# Changing a minibinder against a gammaproteobacterial AAA family ATPase

The target was an AAA family ATPase from Gammaproteobacteria, possibly a single domain of it.

Target sequence: MKTRIYEIGVIDKLGNKHPVKFKEGLNVITGKSSTGKSALIEIFDYCFGSSENTIPKGVITISAAIYYVALAVNGQDMIIARDPNLNKKAFFRRVDKFDSNDIQPNYFESNYFRNLDEFKKHLTSFFLDIYVY

Starting binder sequence: SEENRKKYLRILNKILKTLENIDTTDYTEEQKKDLKEGIRIVKEAIKRVENGDDDDVNQALAINAMGILLMFYFPPDPKTGIPKPQPIRLKGQ

A model of the two together, with the target as the first chain:
């Protein structure tokens, strides 16, 4: 059993994509501070169905239309995402093979947005609401 | 920073508590081995965060531990071998 994160990123309101790309193994993300790189945990937590958006307020949160995570879990590639204007829904899509070029605004079709209650039935013991004690 | 260290430790300790509380009654021997290895890795990550002050390394350790926990929410279907989301059963539930 194994997990591989391909990328964590944001699509802004202008449709521009801002990915942080991952390699196999432990990924130390370094370089000049940007709100995206310092908020990777909060983006991950929010995409996986956190009840609160805990992403630090700033340039990213002002401009974000979609937050997403592209990953493989046990050999299955998938994209999980949140629209901050659709607080009660989460995007979940399995794919045969992840292609970063497919991640564009029109990729996030409404039929892949699940009611958060249904999504959480499978993932609610996932305790990544990092501000809930 | 100390604030970030506390955040990453809180996340890692939550992950560890969940992994240690998984009811393994229906696990295969391979799944039990993977869980034991996951717990070991997360315990090591906690020790590294307690002793390290590089926020970028500590974030990487926390992200890796989140990936370890995810392995148990998407087990391979015994009939098809295709991973699908599954709730995990916790001890006493």

All structures and binding effects described here were predicted by computation, not measured in a laboratory.

## Round 1: Lys84→Glu

Binder Lys84, a loop residue that only grazed target Arg94, became glutamate. The change was predicted to make the binder bind better. Glu84 formed a salt bridge with that arginine, so replacing like charges with an attractive pair probably explained the gain. This variant became the working design.

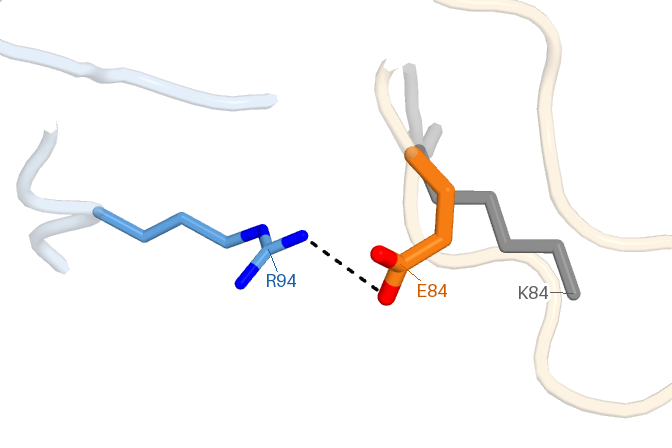
Lys84→Glu beside target Arg94, with the old side chain in gray, the new one in orange and target residues in blue. Dashes in these pictures mark polar contacts in a single prediction; a bond that most other predictions lack is treated as absent in the text.

## Round 2: Tyr73→Met

Methionine replaced binder Tyr73 in helix 3, which lay against target Leu123 and Phe126 and hydrogen-bonded to the latter's backbone. Predicted affinity fell sharply, and the change was dropped. Met73 kept only the contact with target Leu123, suggesting that a flexible chain could not stand in for the ring and its hydroxyl.

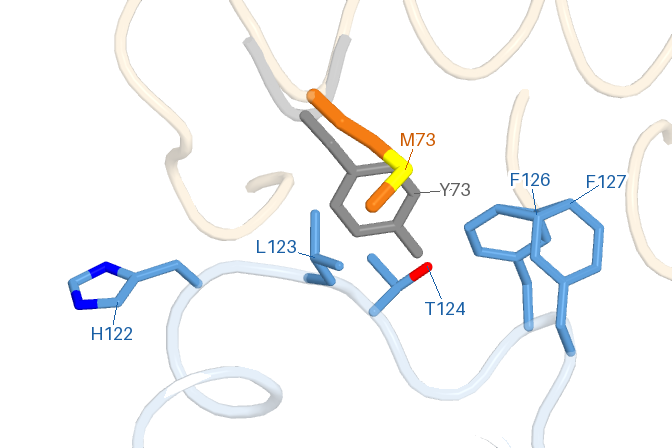
Tyr73→Met among target residues including Leu123 and Phe126.

## Round 3: Thr18→Ile

Binder Thr18, in helix 1 and without lasting target contact, became isoleucine. The variant was predicted to engage the target less strongly than the working design, so threonine stayed. Ile18 made no lasting contact either. Binder Glu30 and Asp34 lost their salt bridges to target Lys2, but nothing at the changed site explained why.

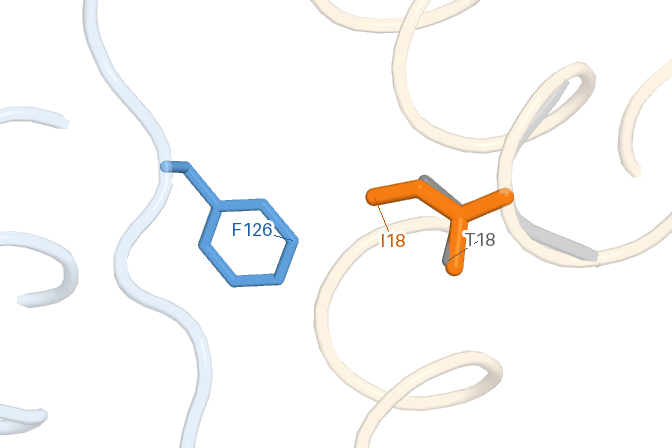
Thr18→Ile, shown with target Phe126.

## Round 4: Gln86→Lys

Lysine replaced binder Gln86, a loop residue that brushed target His122. In the model, this made binding worse, and it was set aside. Lys86 had no consistent partner, and binder Tyr73 lost its hydrogen bond to the backbone of target Phe126, so the cost may have been indirect.

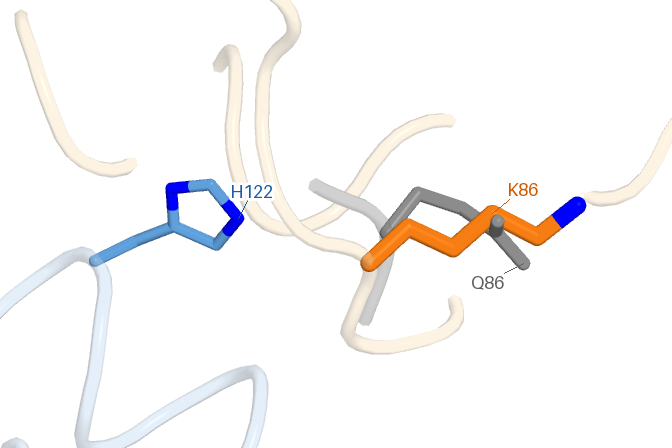
Gln86→Lys, shown with target His122.

## Round 5: Ile88→Ala

Binder Ile88, a loop residue with no persistent target contact, was shortened to alanine. Computed affinity dropped steeply, and isoleucine was retained. No reliable bound arrangement emerged. Interface contacts did not explain this, though the larger side chain may have supported the binder's own loop.

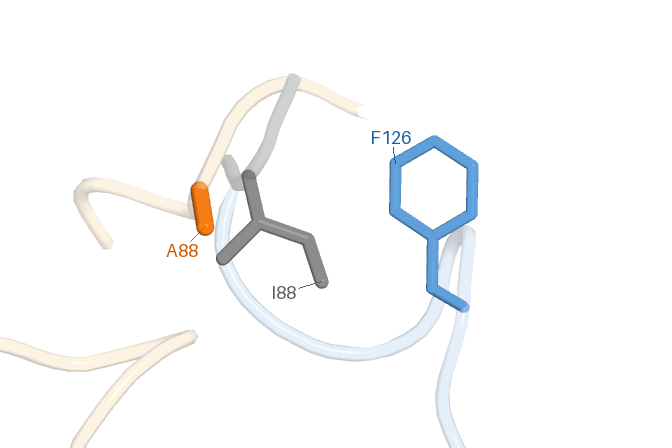
Ile88→Ala with target Phe126, the variant overlaid on the working design's pose.

## Round 6: Arg48→Glu + Gln86→Lys

Binder Arg48 in helix 2 became glutamate, and loop residue Gln86 became lysine. They had lightly touched target Leu26 and His122, respectively. The modelled variant engaged the target less strongly than the working design and was not kept.

Glu48 had no regular target contact, Lys86 still grazed the histidine, and the binder's salt bridges to target Lys2 disappeared. Since Gln86→Lys had been unfavorable alone, the effect of Glu48 was unclear.

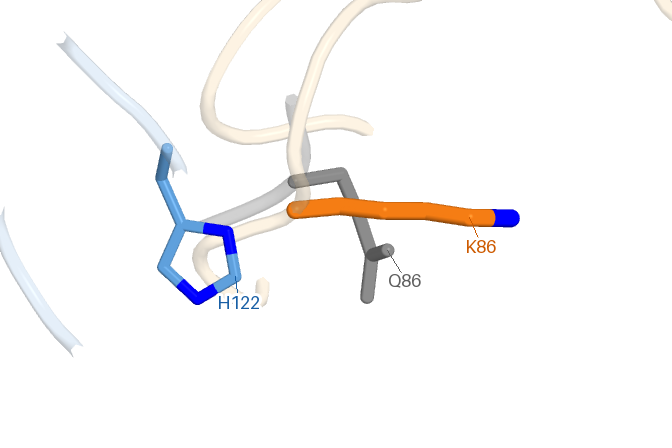
The Gln86→Lys change of this pair, with target His122.

## Round 7: Ala62→Val + Gln86→Lys

Valine replaced binder Ala62 in helix 3, which just reached target Ile41, while lysine replaced binder Gln86 at the edge of target His122. Together they improved predicted binding.

Val62 nestled against target Ile41, while Lys86 remained marginal. Binder Ile63 gained contacts with target Ile5 and Ile8, and binder Gln59 hydrogen-bonded to the backbone of target Leu40. Because Gln86→Lys alone had hurt the same design, the gain probably came from valine filling hydrophobic space that alanine left open. Both changes entered the working design.

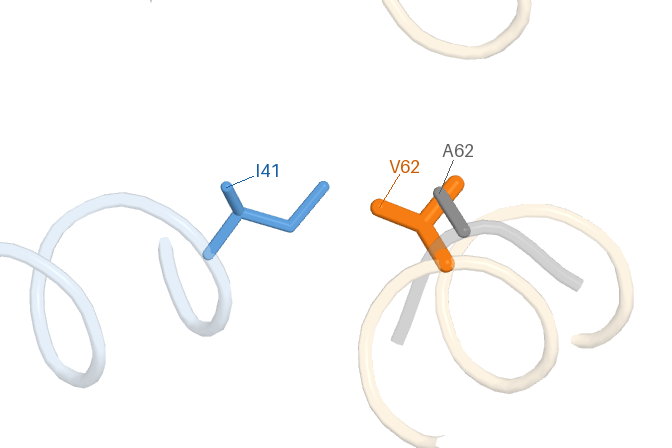
Ala62→Val beside target Ile41.

## Round 8: Glu84→Gln

Binder Glu84, the loop's salt-bridge partner for target Arg94, became glutamine. With this change, predicted affinity fell a long way, so glutamate stayed. Gln84 merely skimmed target Thr124, and binder Phe74 and Pro83 lost contact with target Met78 and Asn74, respectively. Glutamine is similar in size but neutral, suggesting that the charge had helped anchor the loop.

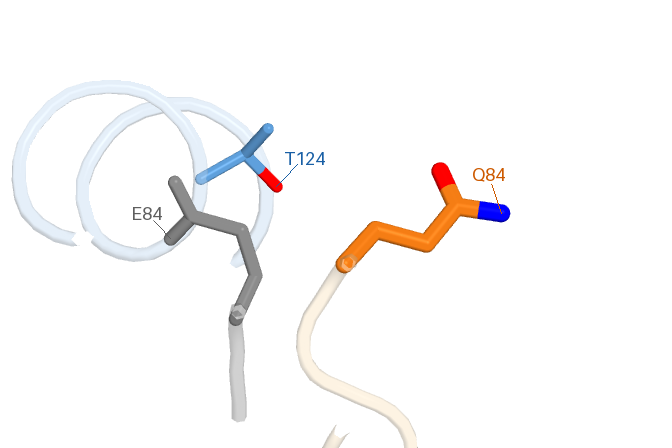
Glu84→Gln with target Thr124, the earlier binder overlaid on the new pose.

## Round 9: Lys7→Gln + Met71→Leu

Binder Lys7 in helix 1, salt-bridged to target Glu42, became glutamine. Leucine replaced binder Met71 in helix 3, which touched target Met1 and Thr3 and made a backbone hydrogen bond to target Asn74. The variant was predicted to engage far less strongly than the working design and was discarded.

The binder shifted, with Gln7 only brushing target Ser38 and Leu71 holding just target Met1. Losing either the salt bridge or methionine's reach could have been responsible.

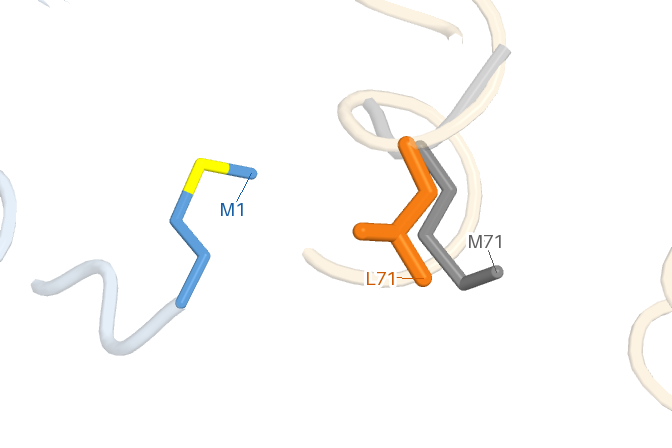
Met71→Leu with target Met1, the earlier binder overlaid on the new pose.

## Round 10: Met66→Lys

Lysine replaced binder Met66 in helix 3, which sat against target Ile41, Phe44 and Phe126. The change made computed binding much worse and was rejected. The variant could not be placed reliably on the target, probably because burying a charge among those hydrophobic side chains was too costly.

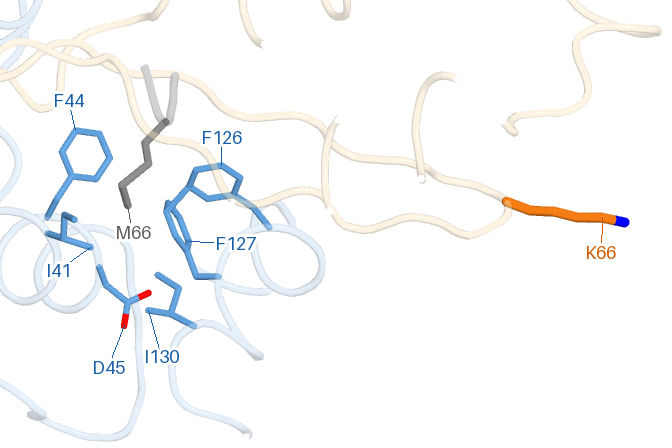
Met66→Lys overlaid on the working design's pose, with target residues including Ile41, Phe44 and Phe126.

## Round 11: Met71→Asp + Tyr73→Leu

In helix 3, aspartate replaced binder Met71, which contacted target Met1, Thr3 and Asn74. Leucine replaced binder Tyr73, which rested on target Leu123 and Phe126 and hydrogen-bonded to target Ser125 and the Phe126 backbone. Expected affinity plunged, and neither change was kept.

Asp71 touched and hydrogen-bonded to target Lys2 and Thr3, while Leu73 retained only packing with target Phe126. The new polar bonds apparently did not offset the losses, though the two changes could not be judged separately.

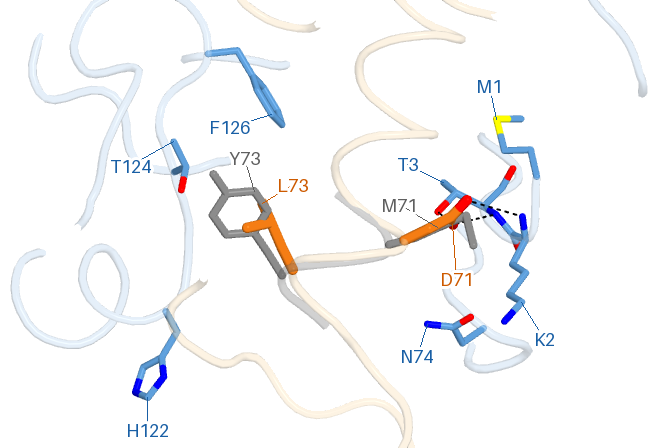
Met71→Asp + Tyr73→Leu, with target residues including Lys2, Thr3 and Phe126.

## Round 12: Glu37→Ile + Pro87→Leu

Binder Glu37 in helix 2, lying against target Met1, became isoleucine, and binder Pro87, resting on target His122 from the loop, became leucine. In the prediction, this variant held the target less strongly than the working design and was dropped.

Leu87 still met the histidine, but Ile37 lost the methionine, and binder Tyr73 lost its hydrogen bonds to the target. The missing helix contact or a looser loop might each have contributed.

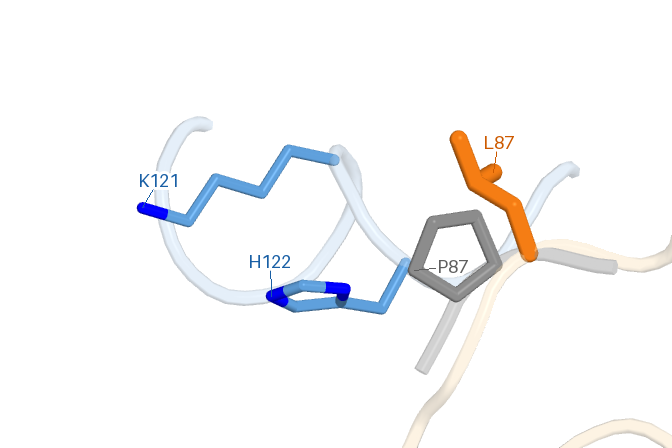
Pro87→Leu with target Lys121 and His122.

## Round 13: Pro76→Thr

Threonine replaced binder Pro76, a loop residue set against target Asn74. This worsened predicted binding, so proline remained. Thr76 scarcely reached the asparagine. Elsewhere, helix 3 gained contacts around target Val28, while binder Ile11 lost target Ile41. Proline's rigid ring may have kept the loop in a shape that seated the whole binder.

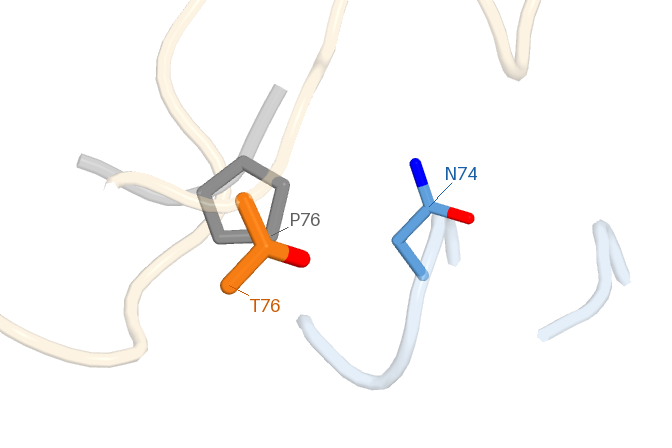
Pro76→Thr beside target Asn74.

## Round 14: Lys7→Arg + Pro85→Ala

Binder Lys7, paired with target Glu42, became arginine, and binder Pro85, a loop residue against target His122, became alanine. With both introduced, modelled affinity fell drastically, and the pair was abandoned. No dependable complex was obtained. Arginine preserved the charge, so its different shape or the lost proline ring could have been the cause.

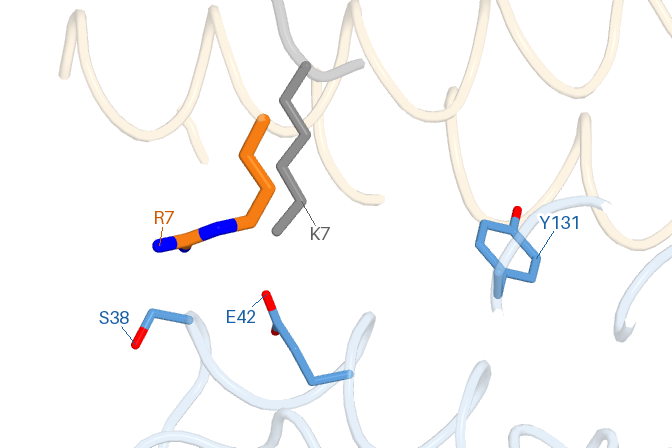
Lys7→Arg with target Ser38, Glu42 and Tyr131.

## Round 15: Glu37→Val

Binder Glu37, the helix 2 neighbor of target Met1, became valine. The variant was expected to engage less strongly than the working design and was not adopted. Val37 made no lasting target contact, and binder Tyr73 lost its bond to target Ser125. Like isoleucine earlier, valine branches near the backbone and may have lacked glutamate's reach or suited the helix less.

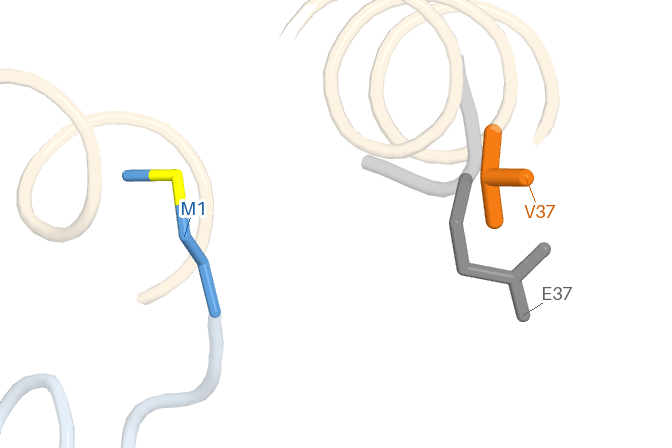
Glu37→Val, shown with target Met1.

## Round 16: Arg48→Gln

Glutamine replaced binder Arg48 in helix 2, which had no consistent target contact in the working design. The change made little difference to predicted binding, and arginine was kept. Gln48 also lacked a partner, suggesting a peripheral position, although binder Tyr73 lost its bond to target Ser125.

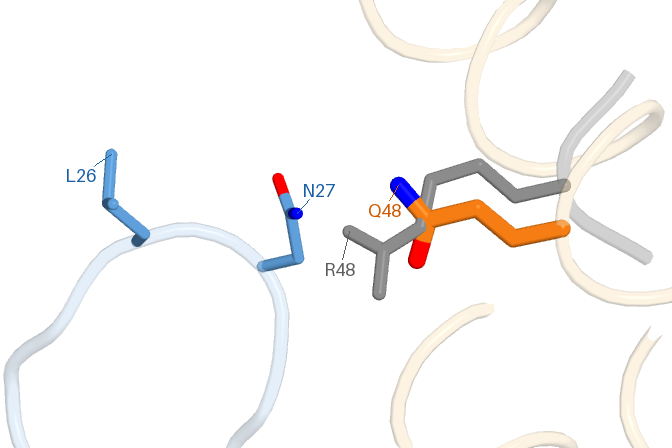
Arg48→Gln with target Leu26 and Asn27.

## Round 17: Tyr8→Phe

Binder Tyr8 in helix 1, which leaned on target Ile41, lost its hydroxyl to become phenylalanine. Computed affinity fell, and tyrosine stayed. Phe8 still touched the isoleucine, but binder Gln59 lost its hydrogen bond to target Leu40, and binder Tyr73 lost those to target Ser125 and Phe126. The local contacts offered no explanation, so the hydroxyl may have acted indirectly.

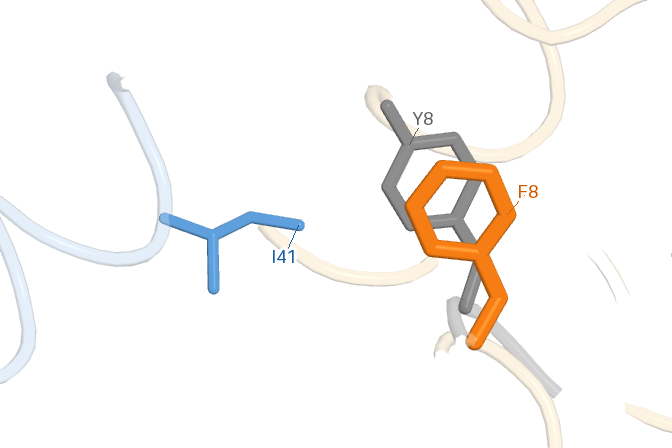
Tyr8→Phe beside target Ile41.

## Round 18: Tyr73→Asp

Aspartate replaced binder Tyr73, the helix 3 partner of target Leu123, Ser125 and Phe126. The variant was predicted to engage far less strongly than the working design and was rejected. Its position on the target was uncertain. A short, charged side chain probably could neither cover the hydrophobic patch nor reach tyrosine's hydrogen-bond partners.

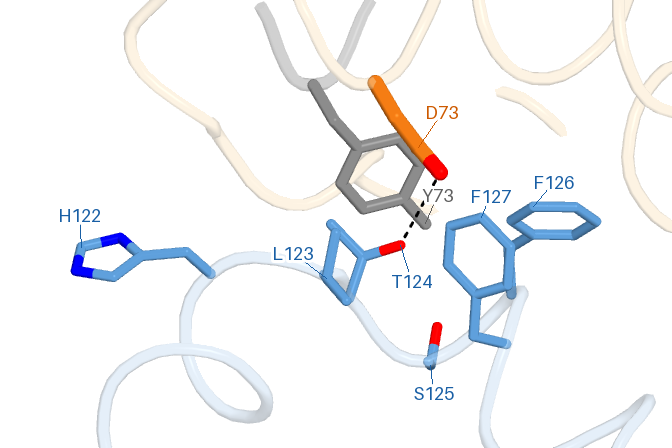
Tyr73→Asp among target residues including Leu123, Ser125 and Phe126.

## The final design

The best design carried Ala62→Val + Lys84→Glu + Gln86→Lys. It was predicted to bind far better than the starting binder, and its interface was modelled with confidence.

Final binder sequence: SEENRKKYLRILNKILKTLENIDTTDYTEEQKKDLKEGIRIVKEAIKRVENGDDDDVNQALVINAMGILLMFYFPPDPKTGIPEPKPIRLKGQ

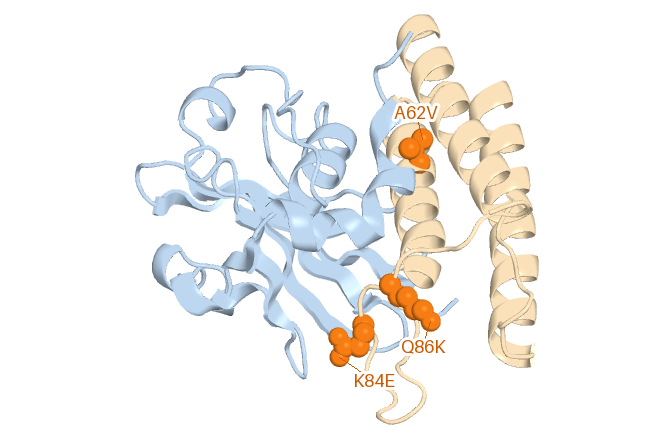
The final complex, with the target in pale blue, the binder in pale orange and side chains that differ from the start as orange spheres.

## What the predictions favored for this target

The predictions favored a hydrophobic face on binder helix 3, where Val62, Ile63, Met66, Leu69 and Leu70 covered a surface including target Ile41, Phe44, Phe48 and Phe126. Valine appeared preferable to alanine at binder position 62, and lysine at 66 was strongly disfavored. Binder position 73 did best with tyrosine, which combined aromatic packing with hydrogen bonding. Every variant lacking it fared far worse.

In the binder's loop, the models favored a negative charge at 84 opposite target Arg94, proline at 76 and isoleucine over alanine at 88. Binder Phe74 covered target Val73, Met78 and Phe92 but was never varied. Binder Lys86 was carried along without evidence of a benefit of its own.

Binder Tyr8 and Glu37 were preferred to their tested replacements. Keeping binder Lys7, Met71, Pro85 and Pro87 also looked prudent, although they were changed only in pairs. Binder position 48 tolerated glutamine.

Overall, the predictions argued against putting charges on the hydrophobic face, removing loop prolines, or assuming that residues without target contacts, such as binder Thr18 and Ile88, were free to change.